The surface that this binder covers on its target, subunit IIA of the galactitol-specific PTS transporter from Bacillota, is built from helices and the loops between them. Methionines, isoleucines and other nonpolar residues form a hydrophobic patch, with charged and polar side chains close by. The binder is a helical miniprotein of 83 residues. Every structure described here, like the effect of every mutation, is computed rather than measured.

Target sequence: MIKDKNQLFEHGLIFQEDFTNLDQAFEIMADKLFKLGLTKEHYLESIKEREKNYPTGIDLSVIEKDFPNVAIPHTESEYCNATKVILVKLQNEINVKNMMDSDSELKVKYLFMILNKAGEEQANILANIMDFVTNKNNINSLEKAETIEELYNVVKNN

Starting binder sequence: SKLELAKVTIKMMLIYLAKQDDLSEEDRREIRKLVREFFKMIREGADEDDMEEFKEDIRKAAREIKKRREERERERERRRRRR

Modelled complex:
């Protein structure tokens, strides 16, 4: 189902990238988002500190044994100019600390970077993303997608 | 605010626990107890320090749920190897 005004996933916010680590991912993605007018000054510093203190890596092997892991990096609304989700499919997995066990790391293949201008909607957005990534069909479809258009097709109807 | 983000983080953690596959009834009871406690803490005006402590309770529960799941899977493998 497509929602015109409230579509969280946008074709121009779907990326395929190859990063060496999470810091590089944040640096490159923050630059892209700032140039698109989606973030304010200090967004990069804020999301790095937030992830350090409140990791967002999610172990999906508890849903299906061989599923890739994901992360949902986000920060405070004061650094955001829009309410959007940025999907990044990583060519090579990167290490992200486990949300449920900050002493361990997960190899993550997908980043769902959350921008939330209002703040009040963040709980709903995160719940929707959690529902999406815990659905076996959605993860299987993401894994099969090879192009930006195919990735967008997976997320736009879900 | 830092308190609001802590609440969102806790909600995300509780959804994650509840959505896991192969939850036992013991696991489900523990998750329901955590959910009730979270809403109680919100009603009573728990501060950021209270929420940080509660996050550790959730992480502890997550480790126990994972441990119990792994044990159930090992038992299933032993049964599959018998006639």
């Amino acid at each position: 189902m497509i929602k015109d005004k409230n579509q969280l996933f946008e074709h121009g916010l779907i990326f395929q990238e190859d990063f060496t680590n999470l810091d590089q991912a944040f640096e490159i993605m923050a630059d892209k988002l700032f140039k698109l007018g989606l973030t304010k000054e200090h967004y990069l510093e804020s999301i790095k500190e937030r992830e350090k203190n409140y990791p967002t890596g999610i172990d999906l092997s508890v849903i299906e044994k061989d599923f890739p892991n994901v992360a949902i990096p986000h920060t405070e609304s004061e650094y955001c100019n829009a309410t959007k989700v940025i999907l990044v499919k990583l060519q090579n997995e990167i290490n992200v600390k486990n949300m449920m066990d900050s002493d361990s790391e997960l190899k993550v293949k997908y980043l769902f970077m959350i921008l939330n201008k209002a703040g009040e909607e963040q709980a709903n957005i995160l719940a929707n993303i959690m529902d999406f990534v815990t659905n076996k069909n959605n993860i299987n479809s993401l894994e099969k997608a090879e192009t930006i258009e195919e990735l967008y097709n997976v997320v736009k109807n879900n | 605010s830092k308190l609001e983000l802590a609440k969102v983080t806790i909600k995300m953690m509780l959804i994650y626990l509840a959505k896991q596959d192969d939850l036992s009834e013991e696991d489900r009871r523990e998750i329901r107890k955590l959910v009730r406690e979270f809403f109680k803490m919100i009603r009573e005006g728990a501060d950021e320090d209270d929420m940080e402590e509660f996050k550790e309770d959730i992480r502890k529960a997550a480790r126990e749920i994972k441990k119990r799941r792994e044990e159930r899977e090992r038992e299933r493998e032993r049964r599959r190897r018998r006639r």

In the starting design, helix 1 of the binder supplies most of the interface. Its L5 and T9 meet target R50, while its M12, M13, I15 and Y16 cover the hydrophobic patch around target M99, M100 and M130. Binder K19 pairs with target D131, and the following loop rests against target V62. Helix 3 adds contacts with target Y54 and M100. Each trial mutates the best design so far, initially this one, and is compared with it.

Trial 1 is R43→A, and for this variant we'd expect binding on par with the starting design. Binder position 43 lies in helix 2, where neither arginine nor alanine keeps a lasting contact with the target. Elsewhere, binder L5 and T9 lose their hydrogen bonds to target R50, and binder L17 comes off target M100, at no apparent cost. Modelled contacts can evidently shift without changing the outcome. The mutation is not kept.

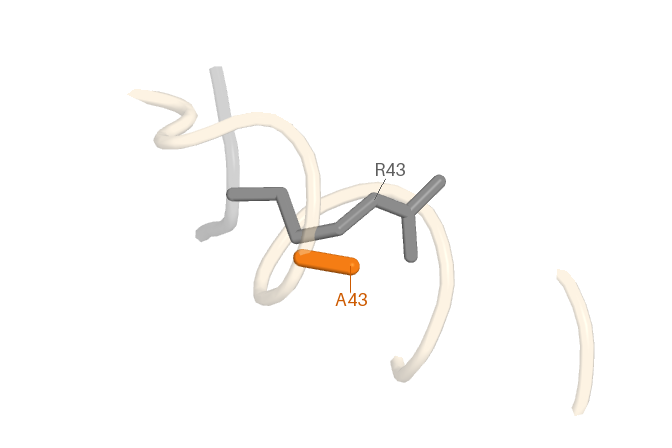
The R43→A site, with the old side chain in gray and the new one in orange; target residues, blue in close-ups, are too distant to appear here. Dashes in these pictures mark polar contacts in a single prediction; the text goes by what most predictions agree on, which may be fewer bonds.

Trial 2 is L5→Q, and its predicted effect, in a word, is neutral. In helix 1, the leucine leans on target R50 and E76 and has a backbone hydrogen bond with R50. Glutamine stays against both, reaches target Y54 and uses its polar character to hydrogen-bond with E76. However, the backbone bond to R50 goes, as do the contact of binder K55 with target Y54 and the bond from binder R59 to target M99. Gains and losses may simply cancel, and leucine stays.

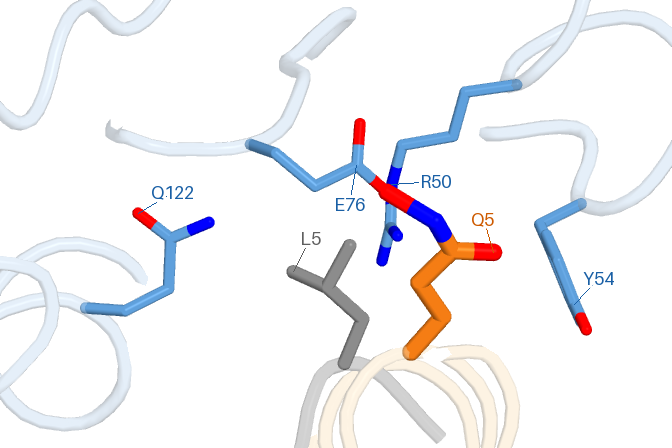
L5→Q beside target R50, Y54, E76 and Q122.

In trial 3, the binder with Q20→N is expected to bind less avidly than the best design so far. Binder Q20, in the loop after helix 1, lies against target V62. Asparagine offers the same amide on a side chain one carbon shorter, so it may cover the valine less well. That remains an inference, because the variant cannot be placed reliably on the target. It is set aside.

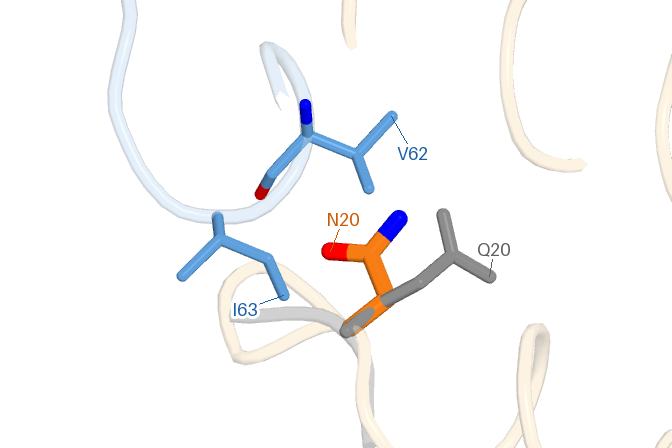
Q20→N with target V62 and I63.

Trial 4 makes A62→L, and predicted affinity stays about the same. The alanine, in binder helix 3, only grazes target M100, whereas the larger leucine settles against it. Meanwhile binder L17 loses that same methionine, and the hydrogen bonds from binder D21 to target V62 and from binder R59 to target M99 disappear. The extra bulk seems to trade existing contacts for a new one, and it is not carried forward.

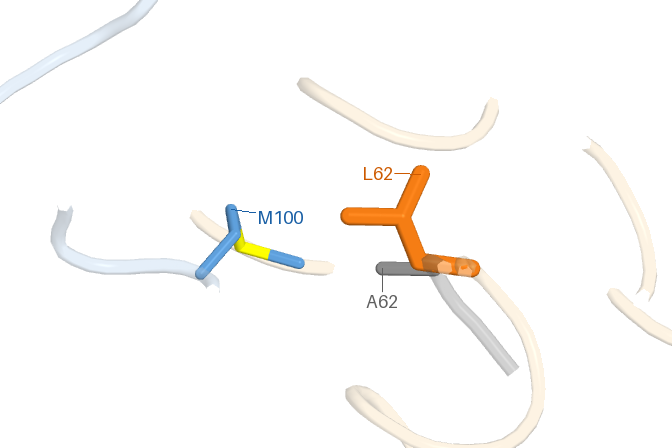
A62→L next to target M100.

For K19→Q, in trial 5, we'd expect weaker binding than for the best design so far. At the end of helix 1, the lysine forms a salt bridge with target D131 and lies along target T134. Glutamine can hydrogen-bond but has no positive charge to offer the aspartate, and the variant finds no convincing position on the target. The missing charge pair is a likely cause, and lysine is retained.

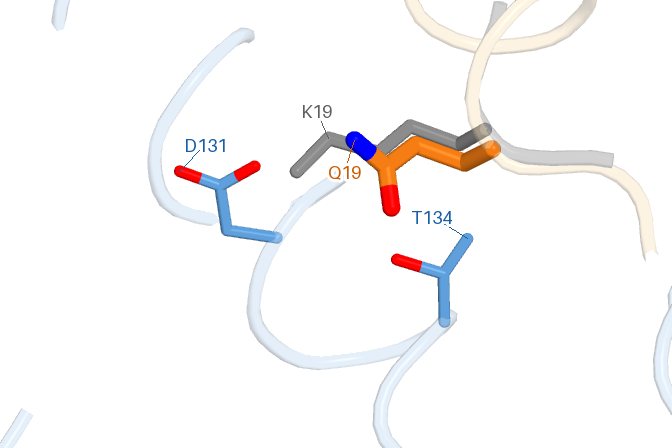
K19→Q near target D131 and T134.

Trial 6 brings Y16→K, and the one-word prediction is worse. Binder Y16 projects from helix 1 among target I58, V62, M99, M100 and M130, and hydrogen-bonds to the backbone of target D59. No dependable complex emerges with lysine. Presumably a slender, charged side chain is a poor substitute for a broad aromatic ring in such nonpolar surroundings. The mutation is dropped.

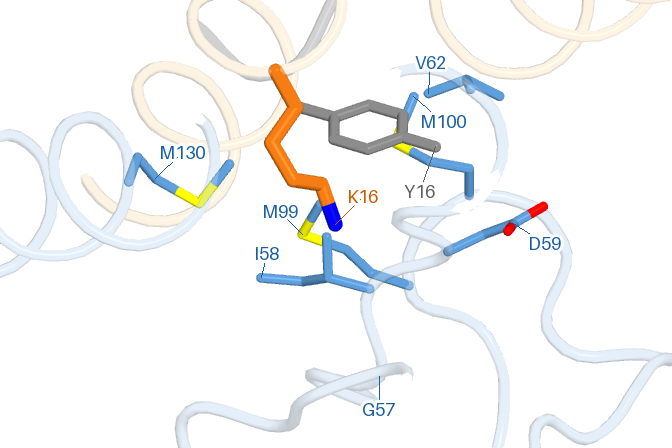
Y16→K, overlaid on the earlier design's pose, among target I58, D59, V62, M99, M100 and M130.

With E48→T, in trial 7, the binder is predicted to hold the target about as avidly as before. The glutamate in binder helix 3 just brushes target Y54, and the shorter, uncharged threonine has no persistent target contact. There seems to be little to lose at this fringe of the interface, and the starting design remains the best so far.

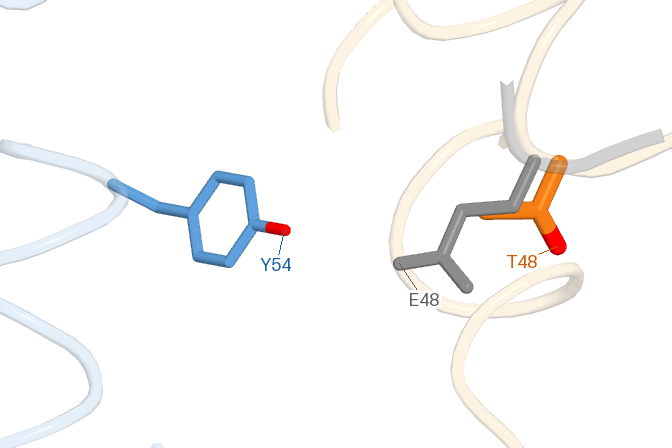
E48→T with target Y54.

Trial 8 combines M13→L, Y16→L and K66→I, and predicted affinity goes down. In helix 1, binder M13 nestles against target M99 and M100, beside the site that Y16 fills. Binder K66, in helix 3, has no stable target partner in this design. The variant's placement is too uncertain to read new contacts from. Losing the tyrosine's ring and hydroxyl is a plausible cause, but this trial cannot separate the three mutations. None is kept.

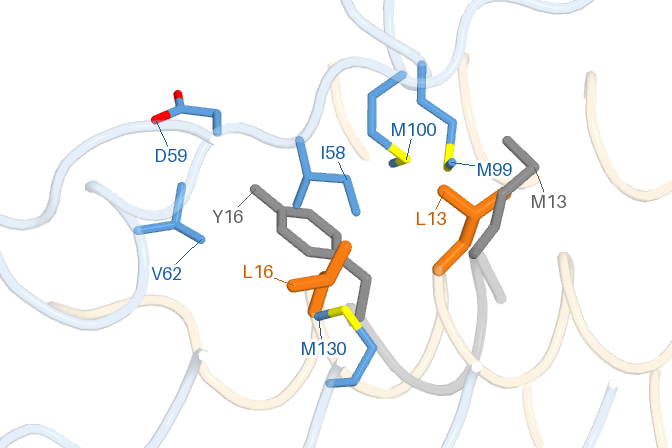
Y16→L and M13→L with target I58, D59, V62, M99, M100 and M130.

Trial 9 is Q20→W, for which we'd expect much stronger binding than for the best design so far. Tryptophan in the binder's loop meets the same partner as glutamine, target V62. Its wide indole ring may bury more of the valine, which would also fit the poorer result with the small asparagine. The contacts alone do not explain so large a gain: no new partner appears, binder L5 loses its backbone bond with target R50, and binder K55 leaves target Y54. This variant becomes the best design so far.

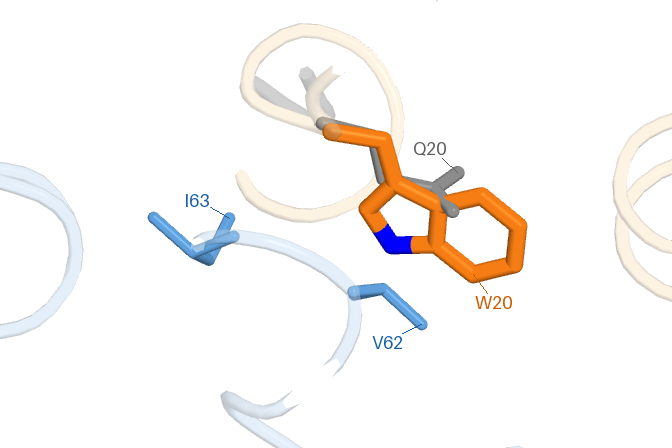
Q20→W with target V62 and I63.

Trial 10 revisits L5→Q, now alongside binder W20, and in a word the prediction is better. In this background the leucine rests only on target R50. Glutamine restores the backbone hydrogen bond with R50, lies against target Y54 and E76, and hydrogen-bonds to E76. Binder T9 also gains Y54, although binder V8 draws away from target A123 and L126, and binder M12 from target M130. An amide plausibly suits this polar corner, and it may help more now because leucine is doing less than in trial 2. A mutation's value can thus depend on its background. Q5 is carried forward with W20.

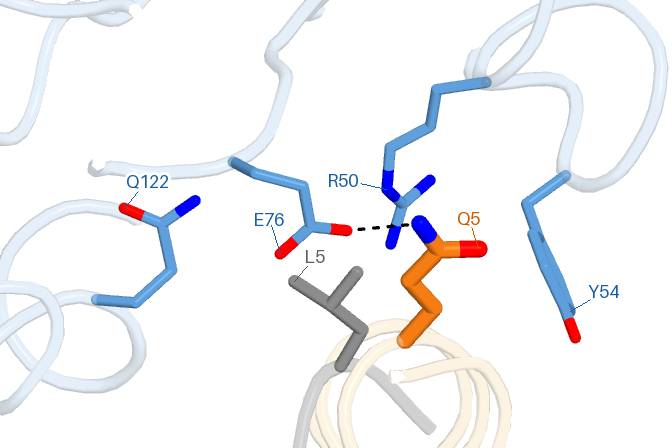
L5→Q in the W20 binder, beside target R50, Y54, E76 and Q122.

In trial 11, the binder with K2→L is expected to bind far less avidly than the best design so far. The lysine, at the start of helix 1, makes only glancing contact with target N53 and Y54, yet the leucine variant has no well-defined binding mode. Such light contacts do not account for the size of the drop. Perhaps this polar edge of the target favors a charged neighbor over a greasy one. The mutation is discarded.

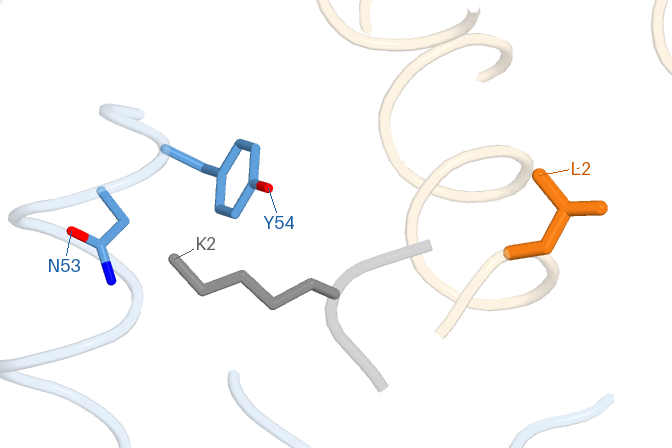
K2→L, overlaid on the earlier design's pose, near target N53 and Y54.

Trial 12 makes I42→V, and predicted affinity is essentially unchanged. Binder position 42 is in helix 2, and neither residue engages the target in a sustained way. Trimming one carbon there appears to be tolerated without offering anything, so isoleucine stays.

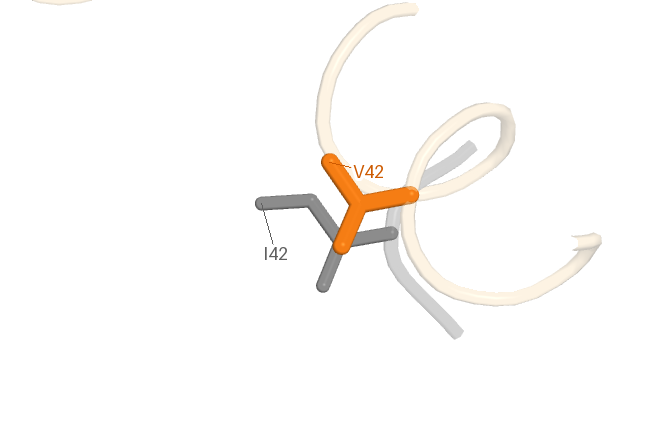
The I42→V site, with no target residue near enough to be shown.

Trial 13 joins V8→E, T9→I and I58→L, and we'd expect much weaker binding. In helix 1, binder T9 hydrogen-bonds to target R50 and touches target Y54, while binder V8 skims target R50, H74, Q122 and L126. Binder I58, in helix 3, scarcely reaches target M100. The variant yields no trustworthy arrangement with the target. Isoleucine lacks threonine's hydroxyl, and glutamate brings a charge close to the hydrophobic patch. Either could hurt, but no single mutation can be blamed, and all three are left behind.

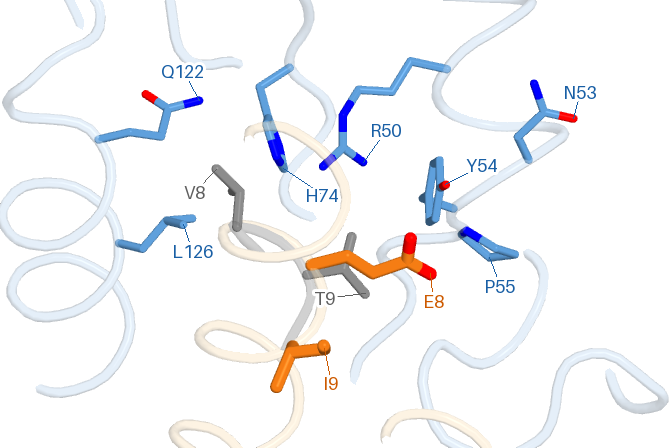
V8→E and T9→I, overlaid on the earlier design's pose, with target residues including R50, Y54, H74, Q122 and L126.

Trial 14 is K66→R, and the prediction comes down to one word, neutral. In the best design so far, binder K66 now reaches from helix 3 to form a salt bridge with target D59, and arginine forms the same bridge. Binder M12 exchanges target L126 for M130. Either positive side chain seems to serve, and lysine remains.

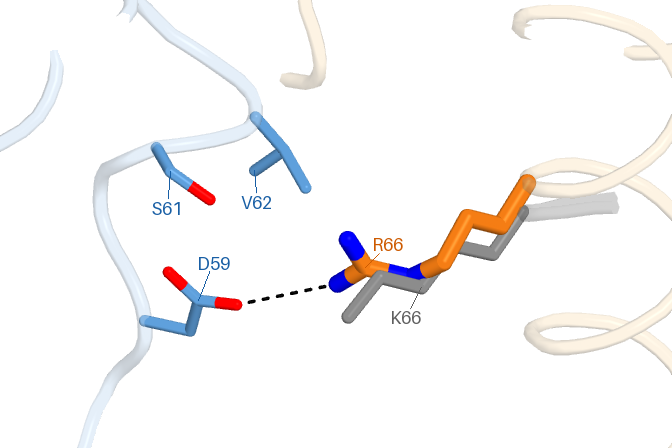
K66→R near target D59, S61 and V62.

With K11→E, K19→D and E52→D, in trial 15, the binder is predicted to bind far less avidly. Before the change, binder K11 in helix 1 lightly touches target A123, binder K19 pairs with target D131, and binder E52 in helix 3 hydrogen-bonds to target Y54. Afterward the complex is too uncertain to describe. Aspartate at position 19 would face the like charge of D131, an explanation consistent with trial 5. Still, the second charge reversal or the shorter acid at position 52 could also contribute. The set is rejected.

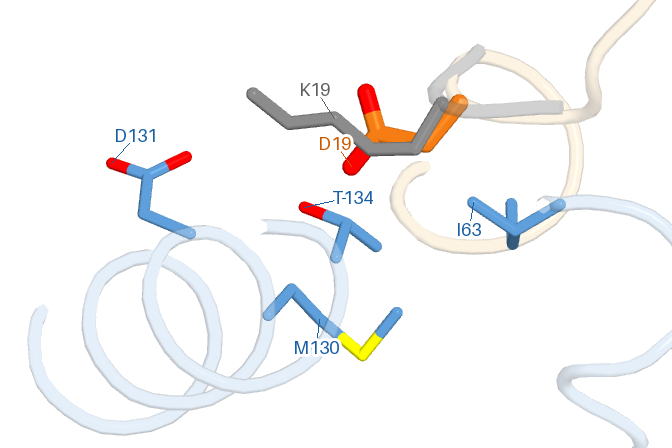
K19→D with target I63, M130, D131 and T134.

Trial 16 takes Y16→L alone, and predicted affinity falls sharply. Leucine still touches target I58, M100 and M130, but it gives up target D59, V62 and M99, including the hydrogen bond to the D59 backbone. Binder L17 picks up target M100 without making up the difference. Taken with the lysine result, this suggests that the site needs more than hydrophobicity or length, and favors tyrosine's broad ring tipped with a hydroxyl. Tyrosine stays.

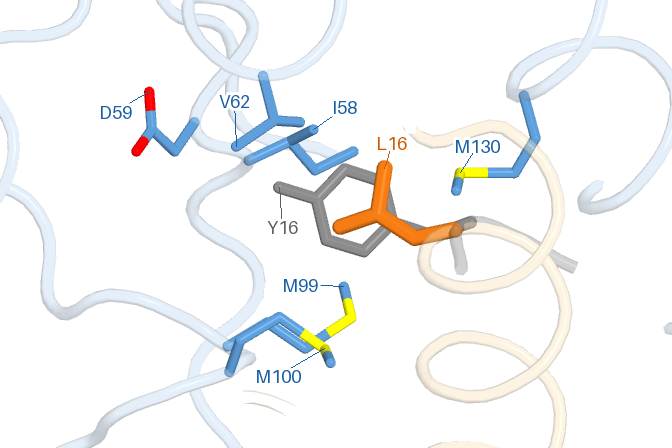
Y16→L among target I58, D59, V62, M99, M100 and M130.

Trial 17 combines K2→R, K11→F and I15→L, and we'd expect stronger binding than for the best design so far. All three lie in binder helix 1. Where K2 only grazes target N53 and Y54, arginine forms a salt bridge with target E49, in keeping with a preference for positive charge there. Where K11 hardly meets target A123, phenylalanine lies against A123 and L126. Leucine at position 15 keeps isoleucine's contacts with target A127 and M130 and adds L126. Binder Q5 and K19 also settle against target R50 and D131, respectively. Charge pairing and fuller hydrophobic coverage may both help, though the credit cannot be divided. All three mutations are kept.

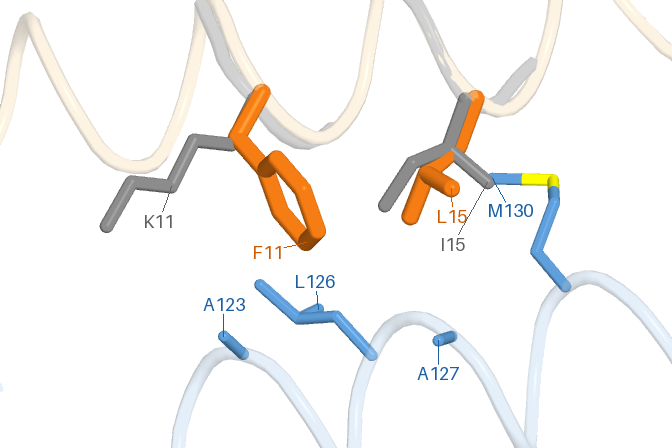
I15→L and K11→F against target A123, L126, A127 and M130.

The best design overall is that of trial 17, which carries K2→R, L5→Q, K11→F, I15→L and Q20→W. It is predicted to bind far better than the starting design, and its interface is modelled with confidence.

Final binder sequence: SRLEQAKVTIFMMLLYLAKWDDLSEEDRREIRKLVREFFKMIREGADEDDMEEFKEDIRKAAREIKKRREERERERERRRRRR

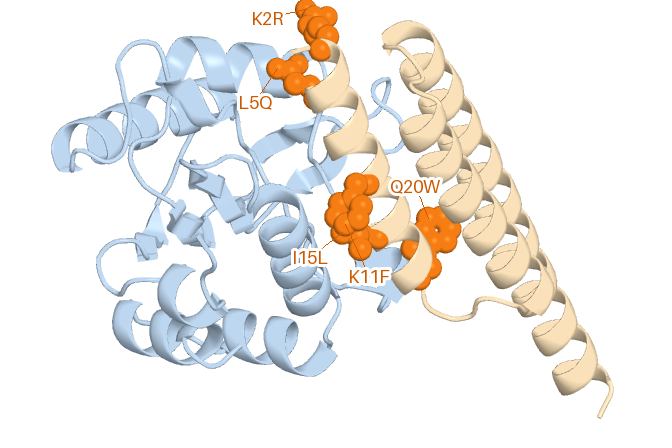
The whole final complex, with the target in pale blue, the binder in pale orange and the side chains that differ from the start as orange spheres.

For this target, the predictions favor a helix with a hydrophobic middle and polar ends. In the middle, binder F11, M12, M13 and L15 cover the patch around target M99, M100, L126 and M130, and tyrosine at position 16 both fills a nonpolar site and bonds to the backbone of target D59. At the start of the helix, the favored pattern is a positive residue at position 2 near target E49, with glutamine at 5 and threonine at 9 hydrogen-bonding to target E76 and R50. At the other end, it is a positive residue at 19 for target D131, followed by a large aromatic at 20 over target V62. Helix 3 lends support through binder E52, K55, R59 and R69, though the single mutations tried in helices 2 and 3 leave predicted affinity about level.

The predictions argue against leucine or lysine at binder position 16, removing the positive charge at 2 or 19, and shortening the side chain at 20. Those warnings rest on single mutations. The preferences at positions 8, 9, 11, 13 and 15 are less certain, because those positions change only in combination with others.